# Designing a minibinder against an Opitutae DUF4174 protein

A leucine set between two arginines on a strand is the landmark of this site on the DUF4174 domain-containing protein from Opitutae. Beside that strand lie a helix and a polar turn, and a 68-residue minibinder is modelled across all three. Every structure and ranking here comes from computation, and none has been measured.

Target sequence: MKRLFVGAMFGLSFQVVADTRVLLEDLRWGNRLLILDSRPDSERYVGRILELAPAEDVHERRLLVFLVQENGVVEFTASGRLRSSFLSEEGLLDKLGGSDVALVGLDGEVKSRYLASDFSWTDLFSRIDAMLMRQREIWRSARGR

Starting binder: SSEVIVKILSVNEDFSLKQWMKITSFLKKKKFDPKNPKHLKDLKKNLKKVFPDISEKKLDKIIEKVKQ

Folding the sequences together gives this model.
Amino acid sequence: MKRLFVGAMFGLSFQVVADTRVLLEDLRWGNRLLILDSRPDSERYVGRILELAPAEDVHERRLLVFLVQENGVVEFTASGRLRSSFLSEEGLLDKLGGSDVALVGLDGEVKSRYLASDFSWTDLFSRIDAMLMRQREIWRSARGR
Amino acid sequence: SSEVIVKILSVNEDFSLKQWMKITSFLKKKKFDPKNPKHLKDLKKNLKKVFPDISEKKLDKIIEKVKQ
């Protein structure tokens, strides 16, 4: 018992927290992920990146933003707030692969990795918008107004 | 330091980015030690400044969580 939906509706047992590693698979085909390494030695760039985050563009692309901390994961929400996440830091560190930033596509695969110095929201959105699944989203939105 | 901000989040539910940056800056400057009573007192004072409307009850709960 602990899918994101179930946990949110009925209150959580701490056993649900123990299975949070599975929640990355629950996000597949619903959201893209942006993962930021925010551990102490790496965190210096995170504030700058998040200060510039264009909330509407992030939301439109179904992009969830997560910060990896030493003993937990923090979500940067669409409203610009930071809150605890039950996602496993181990799973997110695997996606980062030693980079500062990672983009995970709808299929759960890493699409891009950045050094902090190379990251920009403009470049990120260009990469997302070139994806076939993103082009299908745009096409459907235009037709179904 | 990283552990401490996650503990604060677990009690306070969420932060704005500005609040998060203020708290992380304080923890780093202080080289915060949760075993040091003076540091805990200073953290409580800092959290009152960051969250002007925070209840004393919630603030005490945060300090207890951070001690663990």

The landmark is the target's Leu82, flanked by Arg81 and Arg83. The target helix runs through Glu43 to Glu51, and the turn lies around Gln69, Glu70 and Asn71. The binder meets them with its N-terminus, its first two helices and the loop between those helices. Each trial makes one or two swaps in the current lead, initially the starting binder, and is compared with it.

## The Leu82 strand and its surroundings

Trial 1 is F15E, and it ranks worse. The binder's loop residue Phe15 makes a backbone-to-backbone hydrogen bond with the target's Leu82, whereas the glutamate variant has no reliable pose. Glutamate has the same backbone groups, so perhaps the loop needs a nonpolar side chain here to hold its shape.

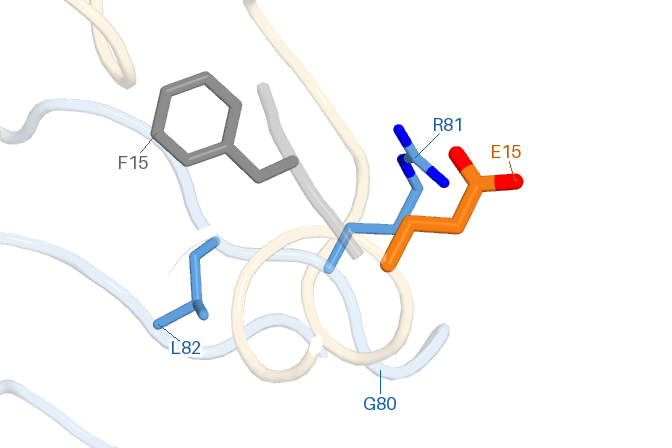
F15E near the target's Gly80, Arg81 and Leu82, with the variant laid onto the earlier pose, the old side chain gray, the new one orange and target residues blue. In every panel, a dashed line is a polar contact in that particular model; the text goes by what most predictions agree on, which may be fewer bonds.

Trial 2, M21L, leaves the ranking about where it was. Met21, in the binder's second helix, rests against the target's Gly47 and Glu51, while the shorter leucine only grazes them. Close packing at this spot seems dispensable when the replacement is still hydrophobic. The lead keeps methionine.

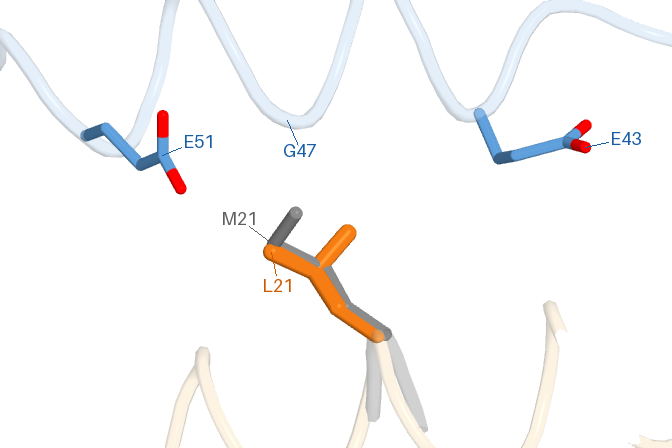
M21L beside the target's Glu43, Gly47 and Glu51.

With S2Y, trial 3 ranks worse. Ser2, at the binder's N-terminus, hydrogen bonds to the target's Gln69 and lies against Glu70. The tyrosine variant cannot be placed with confidence. A large ring may be hard to accommodate so close to the turn.

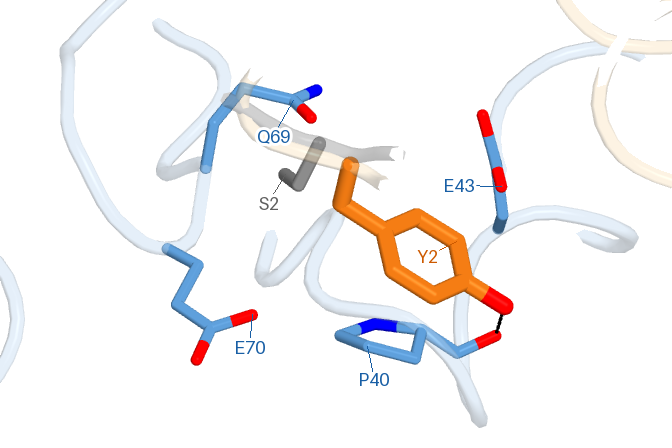
S2Y with the target's Pro40, Glu43, Gln69 and Glu70.

Trial 4 combines D14K/L17F and ranks worse. In the lead, the binder's loop residue Asp14 forms a salt bridge with the target's Arg81 and also touches Arg83, while Leu17 in the second helix contacts the target's Leu50 and Glu51. The variant has no dependable pose. Lysine brings positive charge toward arginines and phenylalanine adds bulk, so either could be responsible.

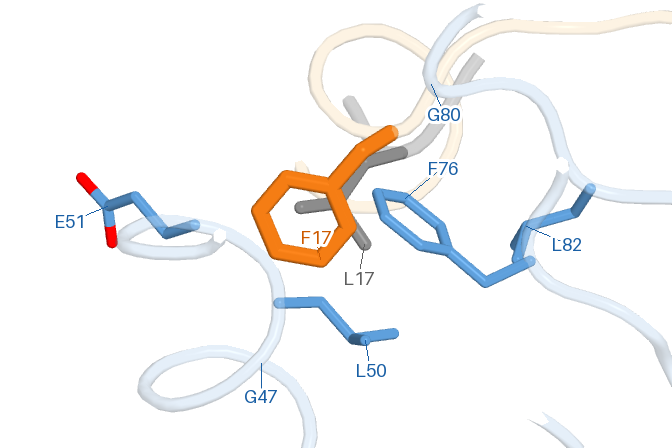
The L17F swap of this pair among the target's Gly47, Leu50, Glu51, Phe76, Gly80 and Leu82.

Trial 5 takes L17F alone, which also ranks worse. Leucine's contacts with the target's Leu50 and Glu51 again give way to an uncertain pose, suggesting too little room for an aromatic ring. This swap is enough to lower the ranking, so the separate effect of D14K remains unknown.

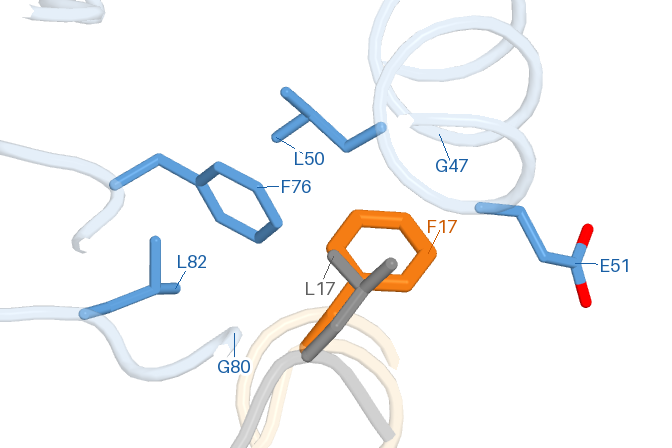
L17F alone, with the target's Gly47, Leu50, Glu51, Phe76, Gly80 and Leu82.

S16D, in trial 6, makes no real difference to the ranking. The binder's loop residue Ser16 only brushes the target's Gly80, Arg81 and Leu82. Aspartate settles against Arg81, but this pairing of opposite charges brings no evident benefit, and serine stays.

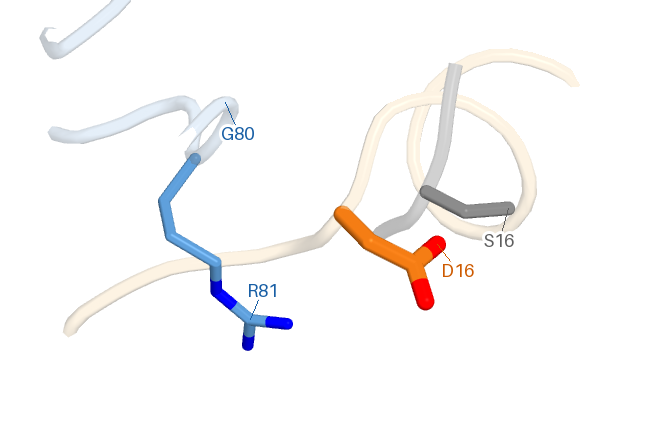
S16D next to the target's Gly80 and Arg81.

Trial 7 pairs L9I/S16V, and the result ranks worse. Leu9, in the binder's first helix, sits against the target's Val74 and Arg83, while Ser16 makes only glancing contact. The variant yields no trustworthy pose. Both new residues branch at the beta carbon, which could strain the helix or the loop, but their effects cannot be separated.

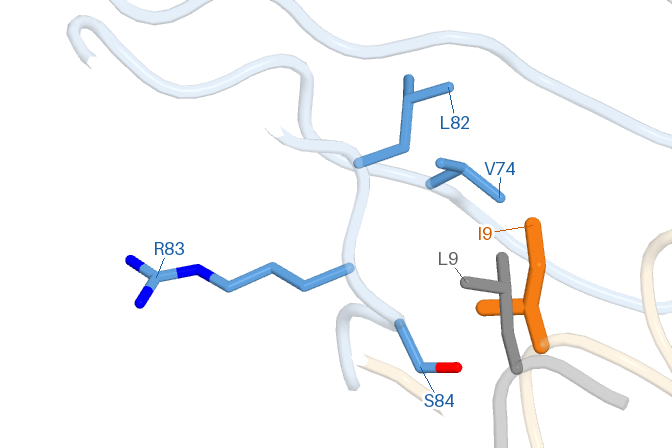
The L9I swap of this pair near the target's Val74, Leu82, Arg83 and Ser84.

Trial 8, L9Y, ranks worse. Leucine offers a compact nonpolar surface to the target's Val74 and Arg83, and with tyrosine the binder's placement becomes uncertain. The ring is probably a poor fit for that space.

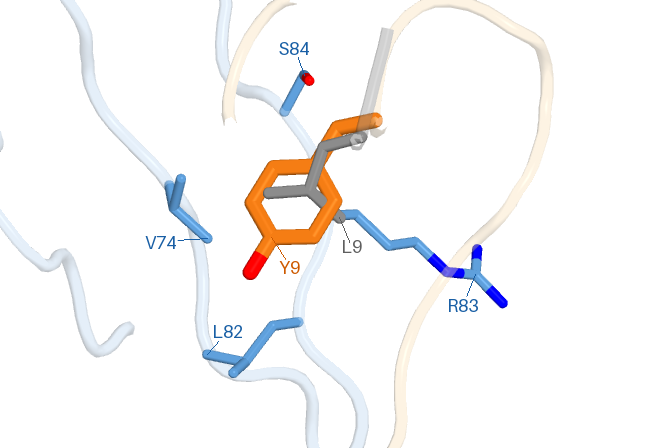
L9Y among the target's Val74, Leu82, Arg83 and Ser84.

Trial 9 is F15M, which ranks far better and becomes the current lead. The binder's Met15 keeps the backbone hydrogen bond that phenylalanine made with the target's Leu82. The differences appear elsewhere: the binder's Ile5 now meets the target's Gln69, Val6 meets Gly72 and Thr24 meets Glu43, while Ser2 loses its hydrogen bond to Gln69.

A plausible reading is that methionine, nonpolar like phenylalanine but more flexible, lets both binder helices settle against the target. That would also fit the poorer result with charged glutamate.

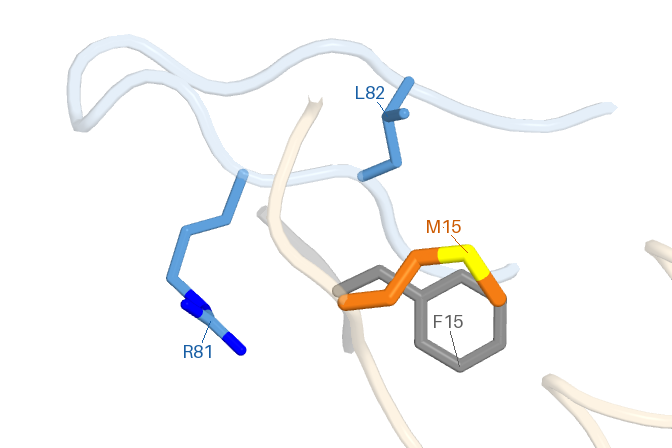
F15M beside the target's Arg81 and Leu82.

## The second helix and the loop before it

In trial 10, D14S/W20F ranks better, and both swaps are carried forward. The binder's Ser14 hydrogen bonds to the target's Arg81, replacing aspartate's salt bridge and giving up the contact with Arg83. In the second helix, the binder's Trp20 lay against the target's Val46, Leu67 and Leu82, and phenylalanine retains the two leucines.

The smaller ring may sit more easily on this hydrophobic patch, though neither swap is tested alone. The pair does show that a design can rank better without the salt bridge.

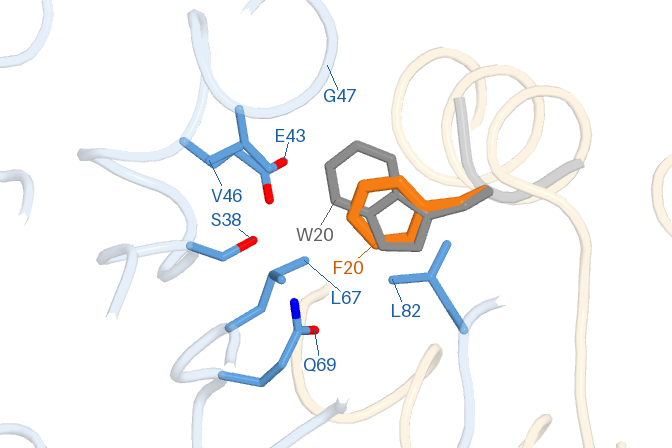
The W20F swap of this pair, with target residues including Val46, Leu67 and Leu82.

Trial 11, M21Q, ranks far worse. The binder's methionine lay against the target's Gly47 and Glu51. Glutamine still touches Glu51 and hydrogen bonds to the backbone of the target's Leu50, Glu51 and Ala53, but the binder adopts a different pose. Those bonds therefore belong to another arrangement and are no addition to the existing one. Since leucine was tolerated, nonpolar character here may help keep the binder in position.

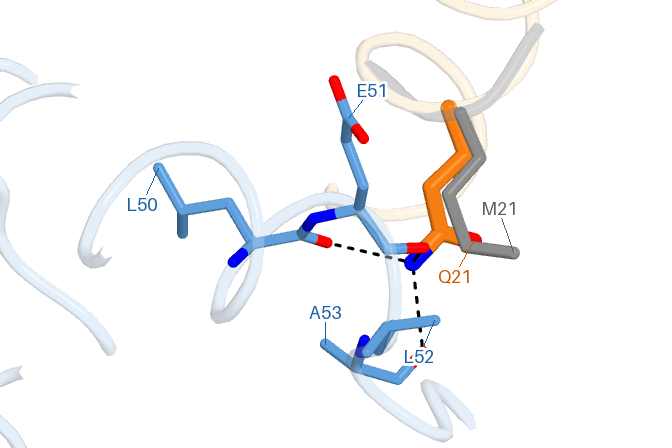
M21Q with the target's Leu50, Glu51, Leu52 and Ala53, the old binder laid onto the new pose.

The two loop swaps of trial 12, S14N/S16N, rank worse. The binder's Asn14 preserves serine's hydrogen bond to the target's Arg81 and adds packing against Arg81 and Arg83. Asn16, like the serine before it, only skims the strand. The contacts do not explain the decline, and it cannot be assigned to either swap.

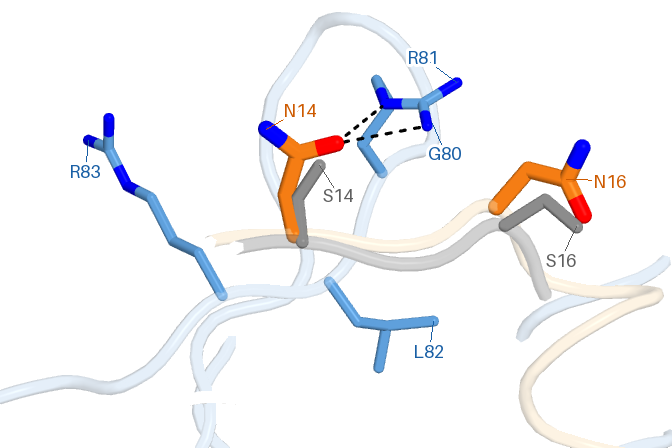
S14N/S16N along the target's Gly80, Arg81, Leu82 and Arg83.

Trial 13 brings L17V, which ranks better and joins the lead. The binder's Leu17 touched the target's Leu50, Glu51 and Leu82. Valine keeps Leu50 and trades the others for Gly47 and Phe76, and the binder's Phe20 now reaches the target's Val46.

Glycine has no side chain, so a short residue opposite it may let the helices approach more closely. Size offers a consistent reading of position 17: phenylalanine ranks worse than leucine, and valine ranks better.

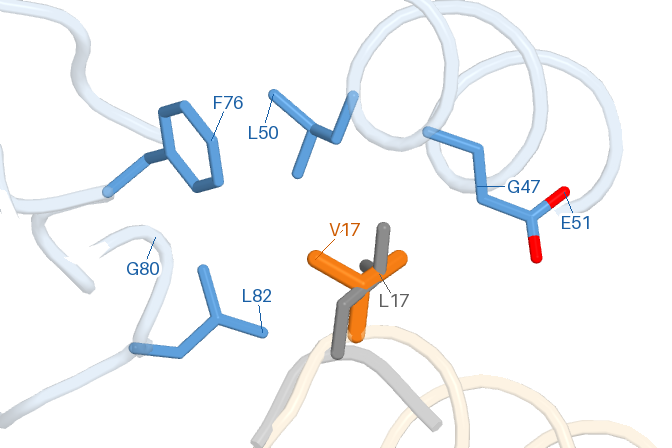
L17V among the target's Gly47, Leu50, Glu51, Phe76, Gly80 and Leu82.

## The N-terminus and the helix faces

With E3S, trial 14 ranks better and takes over as the current lead. The binder's Glu3 touched and hydrogen bonded to the target's Asn71. Ser3 instead lies against Gln69 and Glu70, hydrogen bonding to Gln69 and making a backbone-to-backbone bond with Glu70. The binder's Ser1 now bonds through its backbone to the target's Asn71, and Ser2 bonds to the backbone of Asn71.

The small side chain appears to let the whole terminus lie along the turn. Removing a negative charge near the target's Glu70 may also help.

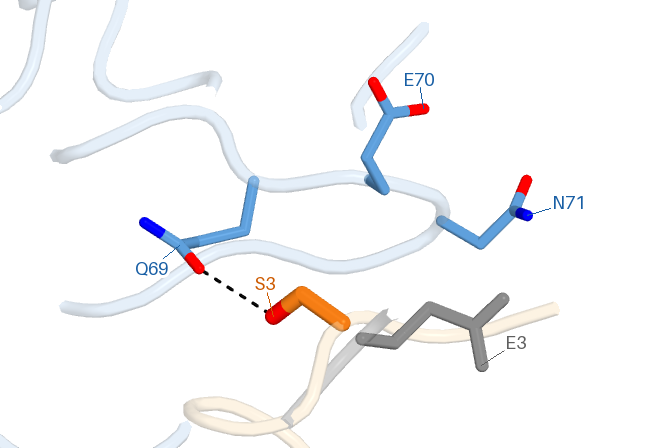
E3S at the target's Gln69, Glu70 and Asn71.

Trial 15, I5V/M21E, ranks worse. In the binder's first helix, Ile5 rested on the target's Gln69, while valine scarcely reaches Gln69 or Val74. The binder's Glu21 keeps methionine's contact with the target's Gly47 but puts a negative charge near Glu51. Lost packing and repulsion are both plausible causes. The binder's Lys28 also ceases to sit near the target's like-charged Arg44, without rescuing the ranking.

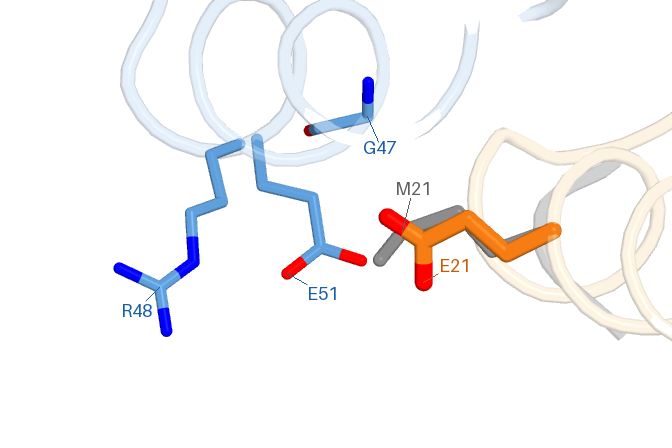
The M21E swap of this pair beside the target's Gly47, Arg48 and Glu51.

S3T ranks worse in trial 16. The binder's Thr3 touches the target's Asn71 and loses serine's hydrogen bonds to Gln69 and Glu70. The bonds from the binder's Ser1 and Ser2 to Asn71 disappear too, and Ser2 moves against the target's Pro40. Threonine still has a hydroxyl, so its extra methyl group probably disrupts the close fit along the turn.

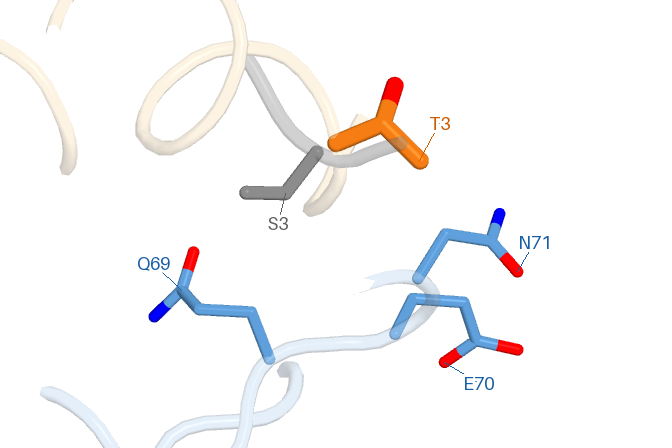
S3T at the target's Gln69, Glu70 and Asn71.

Trial 17, L9K, ranks far worse. The binder's Leu9 contacts the target's Val74 and Arg83, and the lysine variant has no convincing pose. Placing a positive charge between a hydrophobic residue and an arginine is likely to be unfavorable on both sides.

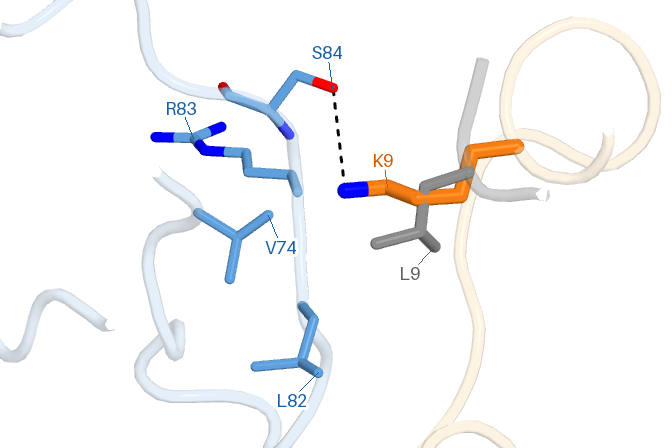
L9K near the target's Val74, Leu82, Arg83 and Ser84.

For L9V, trial 18 gives a worse ranking. The binder's Val9 keeps the contact with the target's Arg83 and picks up Ser84, but loses leucine's contact with Val74. The binder's Lys28 again leaves the vicinity of the target's Arg44. Together with the other swaps at position 9, this suggests that leucine's reach and shape matter as well as its nonpolar character.

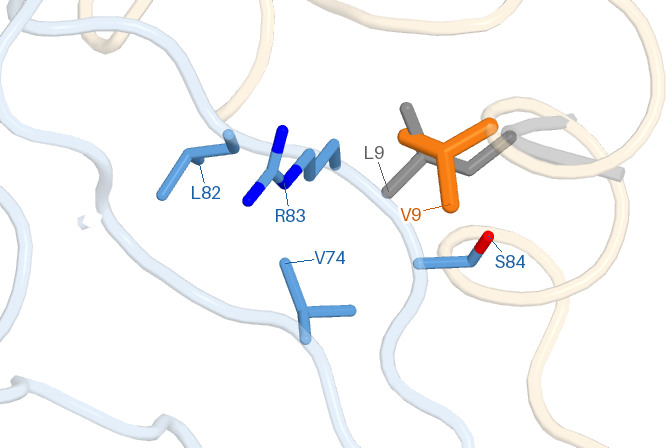
L9V with the target's Val74, Leu82, Arg83 and Ser84.

Trial 19, K18E, ranks about the same. Lys18, in the binder's second helix, only grazes the target's Glu51, and glutamate makes no persistent contact with the target. The position seems too peripheral for a charge reversal to matter, and lysine is retained.

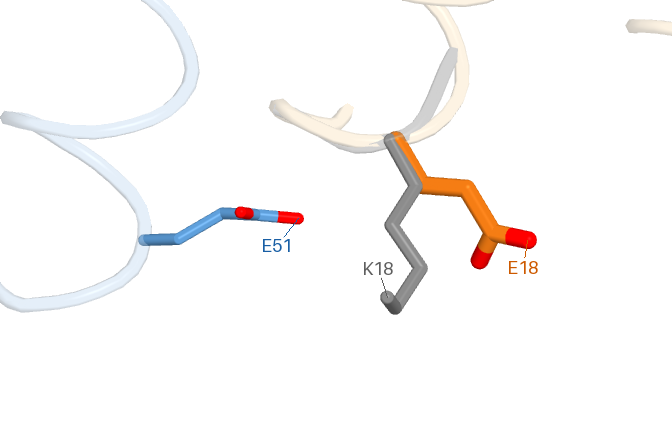
K18E near the target's Glu51.

## The whole interface

The best design is the lead from trial 14, carrying E3S/D14S/F15M/L17V/W20F. It ranks far better than the starting binder and its interface is predicted with confidence, although whether it actually binds is unknown.

Final binder: SSSVIVKILSVNESMSVKQFMKITSFLKKKKFDPKNPKHLKDLKKNLKKVFPDISEKKLDKIIEKVKQ

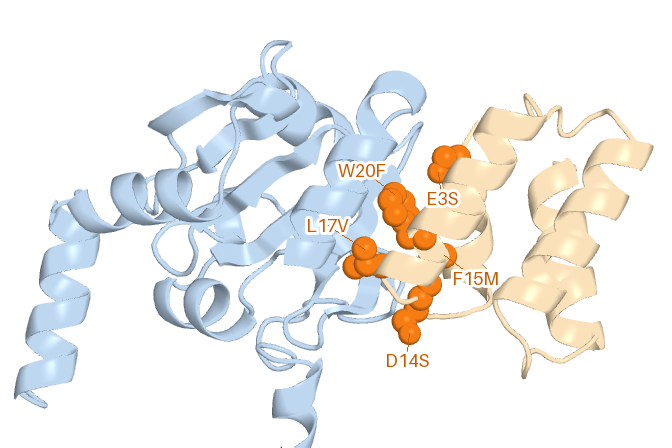
The final complex, with the target pale blue, the binder pale orange and side chains that differ from the start shown as orange spheres.

## What this target wants

Along the target's Leu82 strand, the predictions favor a flexible nonpolar residue at binder position 15. Methionine there touches Leu82 and keeps the backbone hydrogen bond. Binder position 9 prefers leucine against the target's Val74 and Arg83, over smaller, aromatic or positively charged alternatives.

On the hydrophobic patch, they favor a small valine at binder position 17, facing the target's Gly47, Leu50 and Phe76. Phenylalanine at binder position 20 covers the target's Val46, Leu67 and Leu82, and serine at position 14 bonds to Arg81, though these two are supported only as a pair. Binder position 21 does best with a nonpolar side chain, with methionine and leucine ranking alike.

At the target's Gln69 to Asn71 turn, the predictions favor a small, polar binder terminus, especially serine at position 3, with Ile5 and Val6 packing alongside. Binder positions 16 and 18 each tolerate an acidic swap without benefit.

The things to avoid are large rings at binder positions 2, 9 and 17, charge at 9 and 15, glutamine and possibly glutamate at 21, and even threonine's modest extra bulk at 3. Overall, the predictions favor side chains that let the binder's backbone sit close to this target, and extra contacts alone do not ensure a better ranking.